The surface this nanobody covers is a stretch of beta sheet and the loops beside it, where exposed methionine, tyrosine and lysine side chains lie near runs of glycine and serine. The target is a C-type lysozyme inhibitor domain-containing protein. Every structure and binding outcome here comes from computational prediction, with nothing measured.

Target sequence: MNQVTAFGIAALCSASAAATDLTIHLKGNEPVKRMTVQFQCDAQATAMGLPSGVFAVEYLNGAGNHLAVVPVKENSMIFVTVPSGSGAKYASAQYTWWDAGSRGTTFASDFPGLKGSSSCHRVK

Starting nanobody: QLQLVESGGGLVQAGGSMRLSCAASGTITDYQLGWHRQAPGKQRELVAKILATYAYYDDSVKGRFTISRDNTKNTVYLQMNSLKVEDTAVYYCAAHYMIDLDKAYWGQGTQVTVSS

Numbering runs sequentially along each chain, without an antibody scheme. At the start, the binder's CDR1 meets target Lys33, CDR2 lies along target Gly64, His66 and the stretch from Thr81 to Gly87, and CDR3 reaches from target Met35 and Tyr59 to Ser102. Each variant is made from, and compared with, the working design, meaning the best one so far.

In the p.Met98Glu plus p.Leu101Met variant, predicted recognition of the target is far poorer. Binder Met98 lies against target Lys33, Met35, Tyr59 and Asn61, whereas glutamate leaves that patch and hydrogen-bonds to target His66. Methionine at 101 loses target Asp99 and Gly101, and binder Asp30 ends up near the like-charged target Glu30. Lost packing and repulsion may both contribute. The starting design stays.

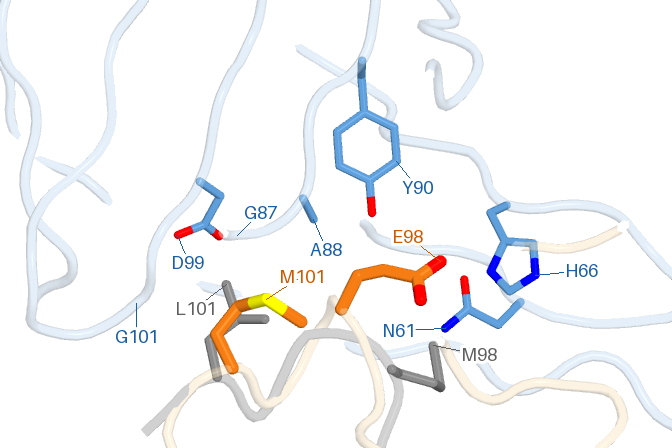
Changes p.Met98Glu and p.Leu101Met near target Asn61, His66 and Ala88, with old side chains gray, new ones orange and target residues blue. In every panel, a dashed line is a polar contact in that particular model; the text goes by what most predictions agree on, which may be fewer bonds.

Summary for p.Ala52Thr with p.Tyr56His: a large predicted setback. Binder Ala52 sits against target Gly64, and binder Tyr56 covers target Ser84 and Gly85. The variant cannot be placed reliably, so crowding by the branched threonine and poorer coverage by the smaller ring are only possibilities.

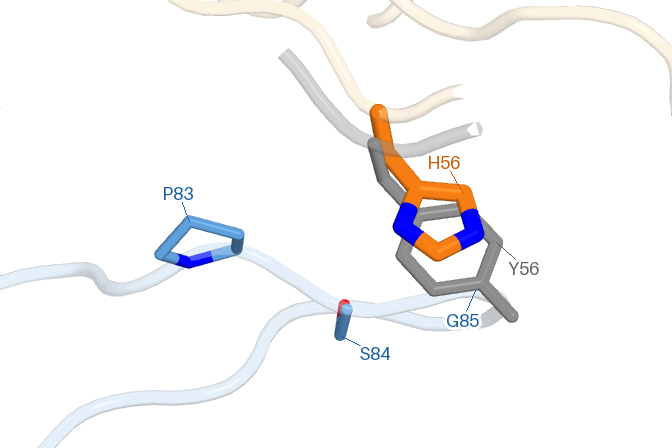
The p.Tyr56His change beside target Pro83, Ser84 and Gly85.

Following p.Gln32Trp and p.Tyr97Trp, this binder is expected to bind much more weakly. Binder Gln32 only grazes target Gly87 and Ala88, while binder Tyr97 rests on target Met35. No dependable complex emerges with the two tryptophans, perhaps because there is too little room for them.

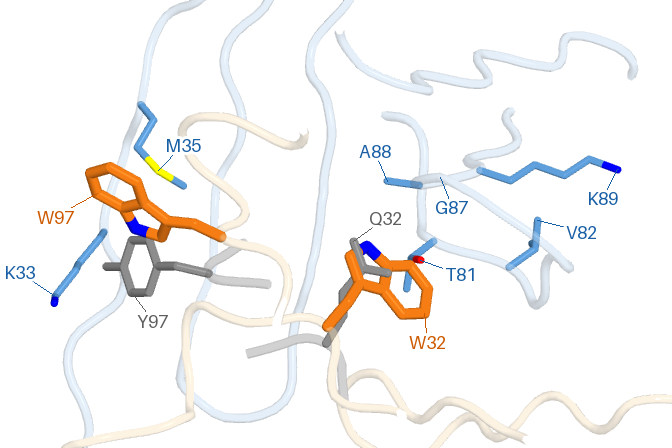
Changes p.Gln32Trp and p.Tyr97Trp with target Met35, Gly87 and Ala88.

Think of p.Tyr54Arg, p.Tyr56Phe and p.Leu101Thr together as a major downgrade to predicted binding. Binder Tyr54 normally contacts target Thr81 and Pro83, and binder Leu101 nestles between target Gly87, Ala88 and Asp99 to Gly101. Making both positions more polar, while removing the hydroxyl at 56, leaves the docking uncertain. Lost nonpolar contact is a plausible cause.

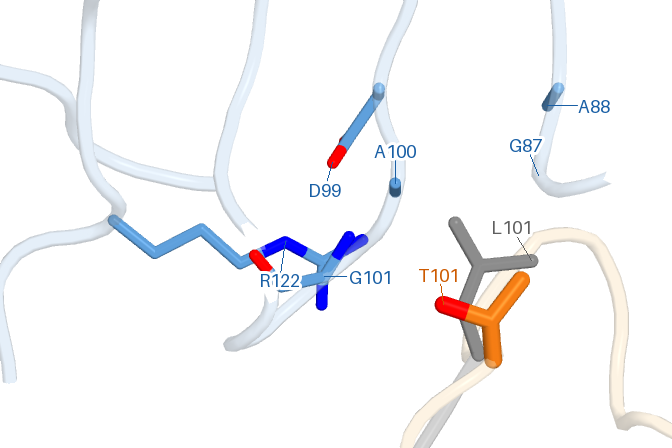
The p.Leu101Thr change among target Gly87, Ala88, Asp99 and Ala100.

Binding-wise, the p.Leu51His plus p.Met98His variant is predicted to be impaired. Histidine at 51 keeps leucine's contacts with target His66 and Thr81, adds a hydrogen bond to that His66, and reaches target Ala88 and Tyr90. Histidine at 98 retains target Tyr59 and Asn61 but loses Lys33 and Met35. That loss, or the cost of burying polar rings, may outweigh the new contacts.

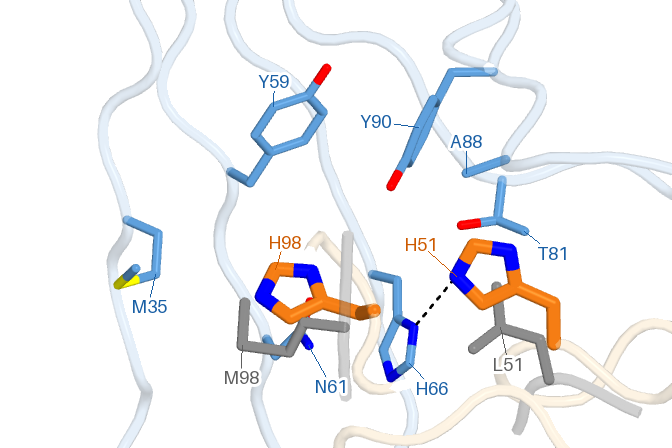
Changes p.Leu51His and p.Met98His with target Met35, Tyr59, His66 and Tyr90.

With p.Asp30Glu, p.Tyr56His and p.Asp100Arg, modelled recognition is far poorer. Binder Asp30 forms a salt bridge with target Lys33, binder Tyr56 covers the target's Ser84 loop, and binder Asp100 has no consistent partner. The charge at 30 is conserved, but without a trustworthy arrangement of the variant, the damage cannot be traced to any one change.

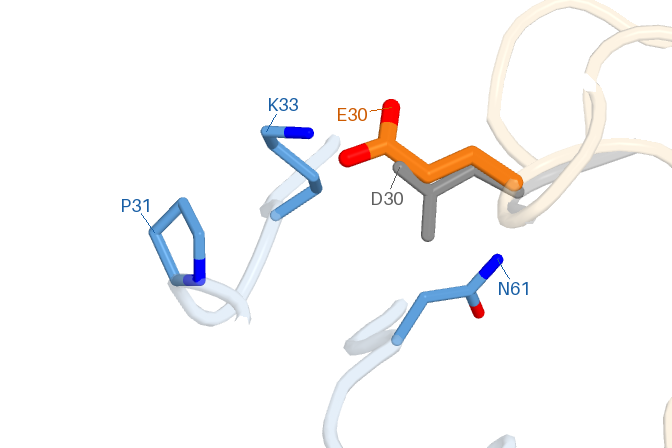
The p.Asp30Glu change, overlaid on the earlier design's pose, near target Lys33 and Asn61.

The summary for p.Gln32Tyr, p.Lys49Tyr and p.Tyr54Thr is a severe computed setback. Binder Lys49 donates hydrogen bonds to the backbone of target Ser84 and Gly87, which tyrosine would probably struggle to reproduce. The variant also adds bulk at 32 and removes the ring lying on target Pro83, and its position on the target is unresolved.

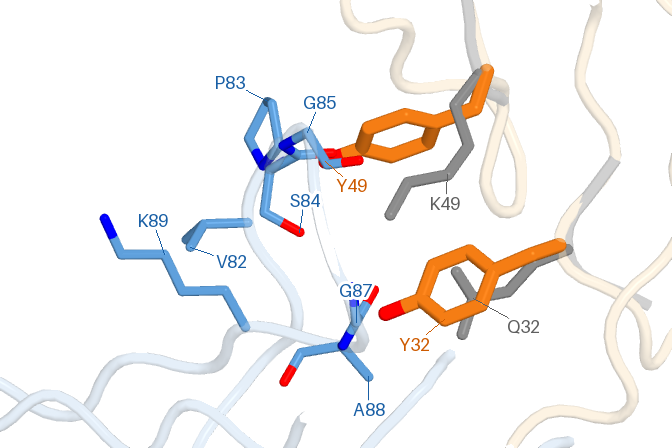
Changes p.Lys49Tyr and p.Gln32Tyr, overlaid on the earlier pose, by target Ser84, Gly87 and Ala88.

After p.Asp30Trp, p.Tyr56Thr and p.Leu101Phe, predicted binding is much weaker. These changes remove the charge paired with target Lys33, shrink the cover over target Gly85, and put a rigid ring where leucine meets target Ala88. Any of them could matter, and there is no reliable complex to inspect.

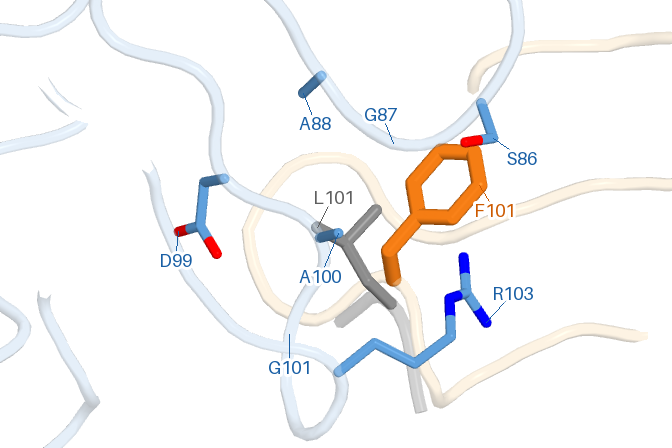
The p.Leu101Phe change near target Gly87, Ala88, Asp99 and Gly101.

Think of p.Asp30Leu, p.Tyr54Ser and p.Tyr56Ala as a steep downgrade to modelled binding. The salt bridge to target Lys33 becomes impossible, and both binder tyrosines along target Thr81 to Gly85 disappear. No clear binding mode remains, possibly because so much contact surface goes at once.

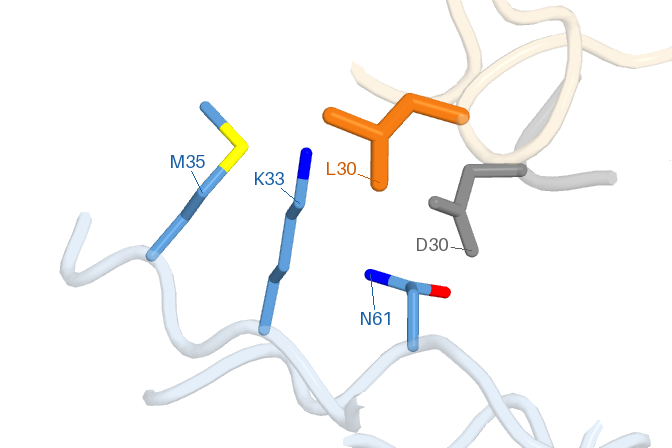
The p.Asp30Leu change beside target Lys33, Met35 and Asn61.

As for binding, the p.Lys49Gln plus p.Asp102Gln variant is predicted to be badly impaired. Binder Lys49 holds the backbone of the target's Ser84 loop, while binder Asp102 hydrogen-bonds to both the backbone and side chain of target Ser102. Neutral glutamines may substitute poorly for these charged groups, though the variant's placement is too uncertain to show it.

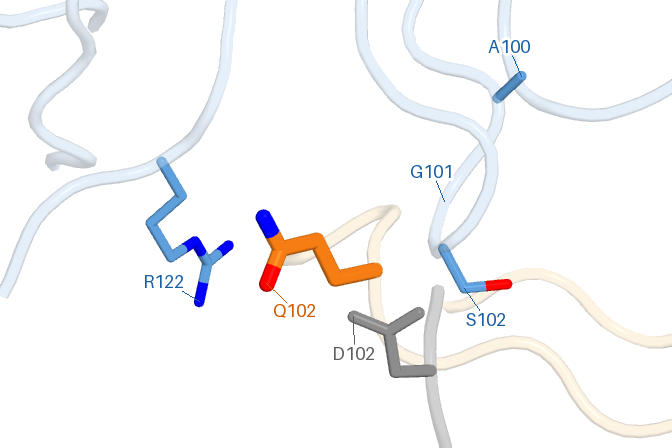
The p.Asp102Gln change with target Gly101, Ser102 and Arg122.

In the variant combining p.Tyr56Trp, p.Ile99Glu and p.Asp100Gly, computed recognition is far poorer. Binder Ile99 rests on target Met35 and Tyr59, an unlikely home for a carboxylate. Glycine may also loosen CDR3, and tryptophan may fit the target's Ser84 loop badly. No credible complex results, and the working design is still the starting sequence.

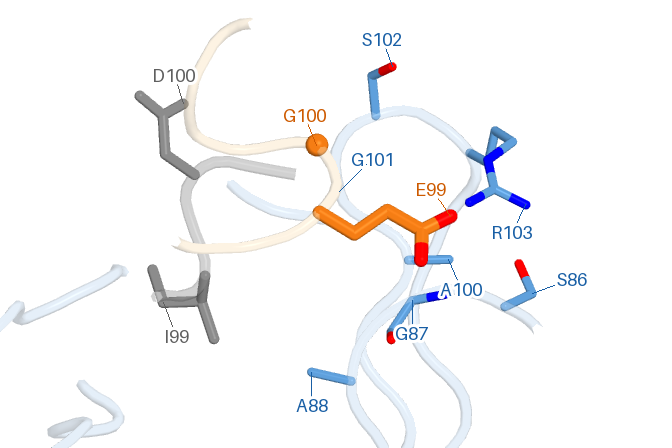
Changes p.Ile99Glu and p.Asp100Gly, overlaid on the earlier pose, with target Ala100, Gly101 and Ser102.

Summary for p.Asp30Asn with p.Ile99Phe: a predicted improvement. Phenylalanine keeps isoleucine's contacts with target Met35 and Tyr59 and its backbone hydrogen bond to target Arg122, and extends over target Lys33, Arg34 and Asn61. Asparagine gives up the salt bridge and only brushes the target. Elsewhere, binder Gln32 and Ala52 gain hydrogen bonds to target Gly87 and His66 respectively, while binder Leu51 and Tyr54 leave target Thr81 and binder Tyr97 leaves target Met35. Broader aromatic packing is an appealing explanation, but neither change is tested alone. Both enter the working design.

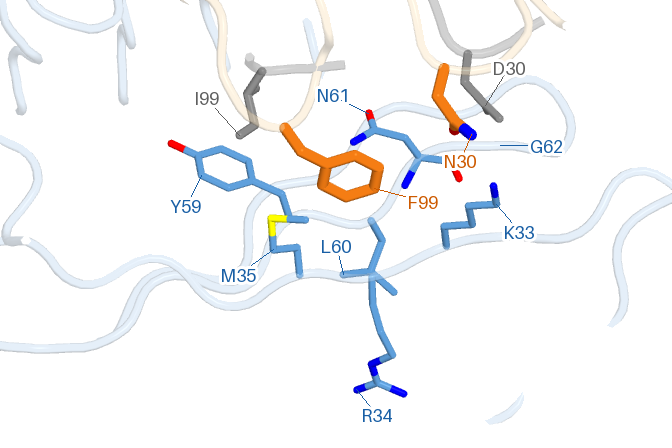
Changes p.Ile99Phe and p.Asp30Asn with target Lys33, Arg34, Met35, Tyr59 and Asn61.

Following p.Ala52Ser, p.Tyr54Gly and p.His96Gln, the binder is predicted to bind more strongly. Binder Ala52 touches target Gly64 and His66, bonding to the latter through its backbone; serine hydrogen-bonds to both the Gly64 backbone and His66. Binder Tyr54, by now against target Val82 and Pro83 and bonded to Ser84, becomes a glycine that scarcely reaches Pro83. Position 96 has no lasting contact either way. Binder Asn30 engages target Asn61 and Gly62, and binder Leu51 regains target Thr81, although binder Thr53 loses contacts. The loops may be settling differently, with no single change provably responsible. All three are carried forward.

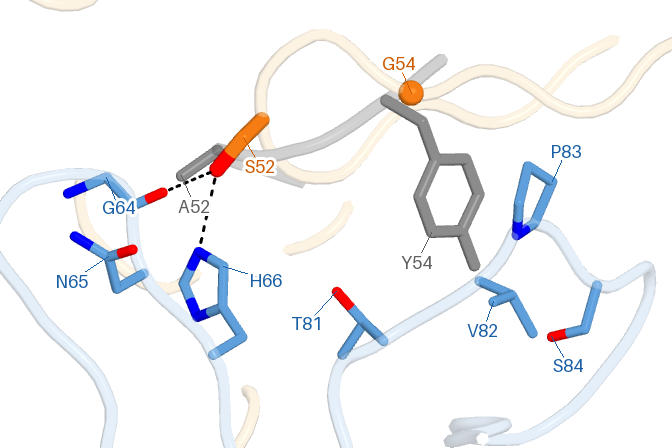
Changes p.Ala52Ser and p.Tyr54Gly near target Gly64, His66 and Pro83.

Think of p.Ala55Met with p.Tyr97Glu as a downgrade to expected binding. Binder position 55 only skims target Pro83 with either side chain, and glutamate at 97 loses tyrosine's faint touch on target Lys33. These direct contacts explain little. The effect may be indirect, since binder Ser52 loses its hydrogen bond to target His66, even as binder Thr29 gains one to target Glu30. Neither change is kept.

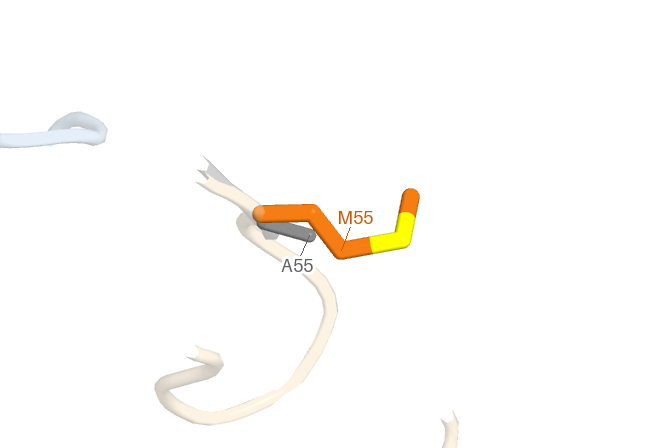
The p.Ala55Met change, with no target residue close enough to draw.

Binding-wise, the p.Gly54Gln plus p.Leu101Glu variant is heavily impaired in the prediction. Binder Leu101 lies against target Ala88 and Asp99, so glutamate would probably bring two negative charges together. Glutamine could also restrict a CDR2 shape that glycine allows. Both remain inferences, because the variant has no well-defined placement.

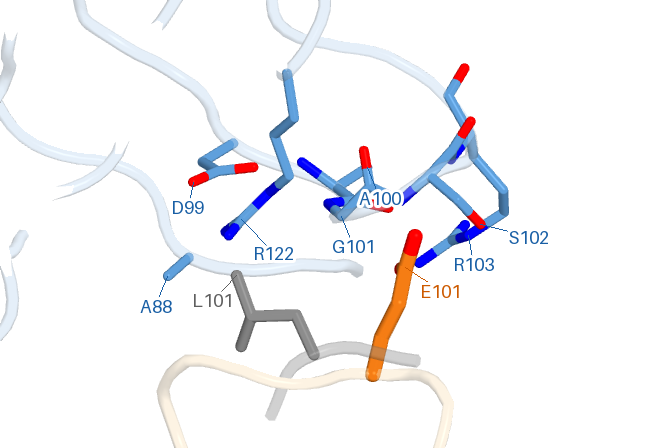
The p.Leu101Glu change, overlaid on the earlier pose, near target Ala88, Asp99 and Arg103.

In the p.Lys49His plus p.Asp102Leu variant, predicted recognition is far poorer. Histidine lacks the reach that binder Lys49 has toward the backbone of target Ser84 and Gly87, and leucine's side chain cannot hydrogen-bond to target Ser102. Those losses may be why no convincing complex forms. The working design stands.

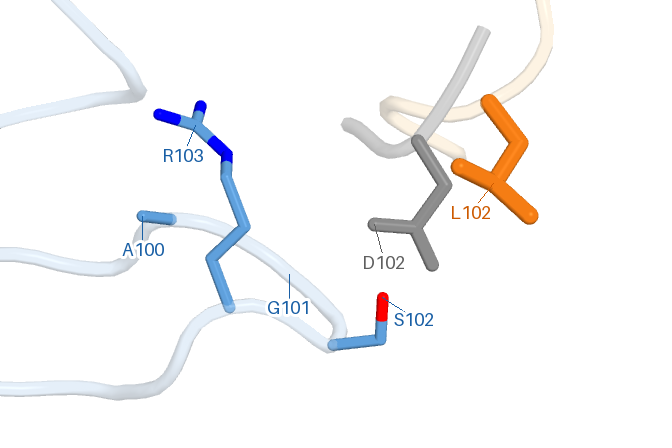
The p.Asp102Leu change, overlaid on the earlier pose, beside target Gly101 and Ser102.

The best design overall carries p.Asp30Asn, p.Ala52Ser, p.Tyr54Gly, p.His96Gln and p.Ile99Phe. Its predicted binding is far better than that of the start, and its interface is modelled with confidence.

Final nanobody: QLQLVESGGGLVQAGGSMRLSCAASGTITNYQLGWHRQAPGKQRELVAKILSTGAYYDDSVKGRFTISRDNTKNTVYLQMNSLKVEDTAVYYCAAQYMFDLDKAYWGQGTQVTVSS

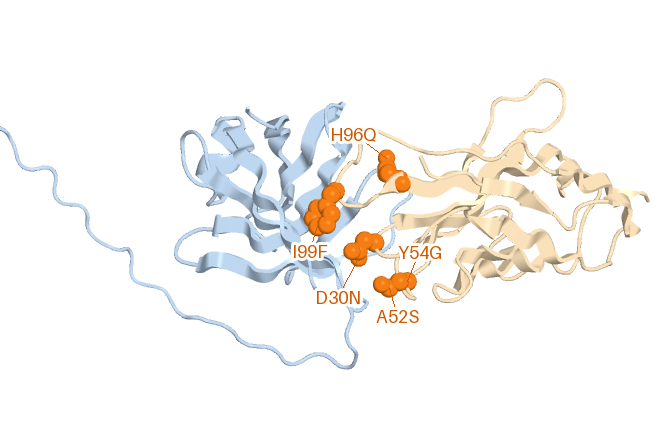
The whole final complex, with the target pale blue, the binder pale orange and side chains that differ from the start as orange spheres.

For this target, the predictions favor nonpolar CDR3 side chains on the sheet: phenylalanine at binder 99 over target Lys33 to Met35 and Tyr59, methionine at 98 by target Asn61, and leucine at 101 against target Ala88 and Asp99. Around these, they favor polar groups that meet exposed loop backbone. Binder Lys49 serves target Ser84 and Gly87, binder Gln32 also reaches that Gly87, and binder Asp102 holds target Ser102. Small polar residues at binder 30 and 52 meet target Gly62 and Gly64. Binder Leu51 covers target His66 and Thr81, and binder Tyr56 covers target Pro83 to Gly85.

The best design manages without a salt bridge at binder 30 or a ring at 54. The predictions argue against acids at binder 98, 99 or 101, large rings at 32, and replacing binder Lys49, Tyr56, Leu101 or Asp102. Since every variant combines changes, these warnings describe recurring or chemically plausible patterns and do not isolate any one residue's effect.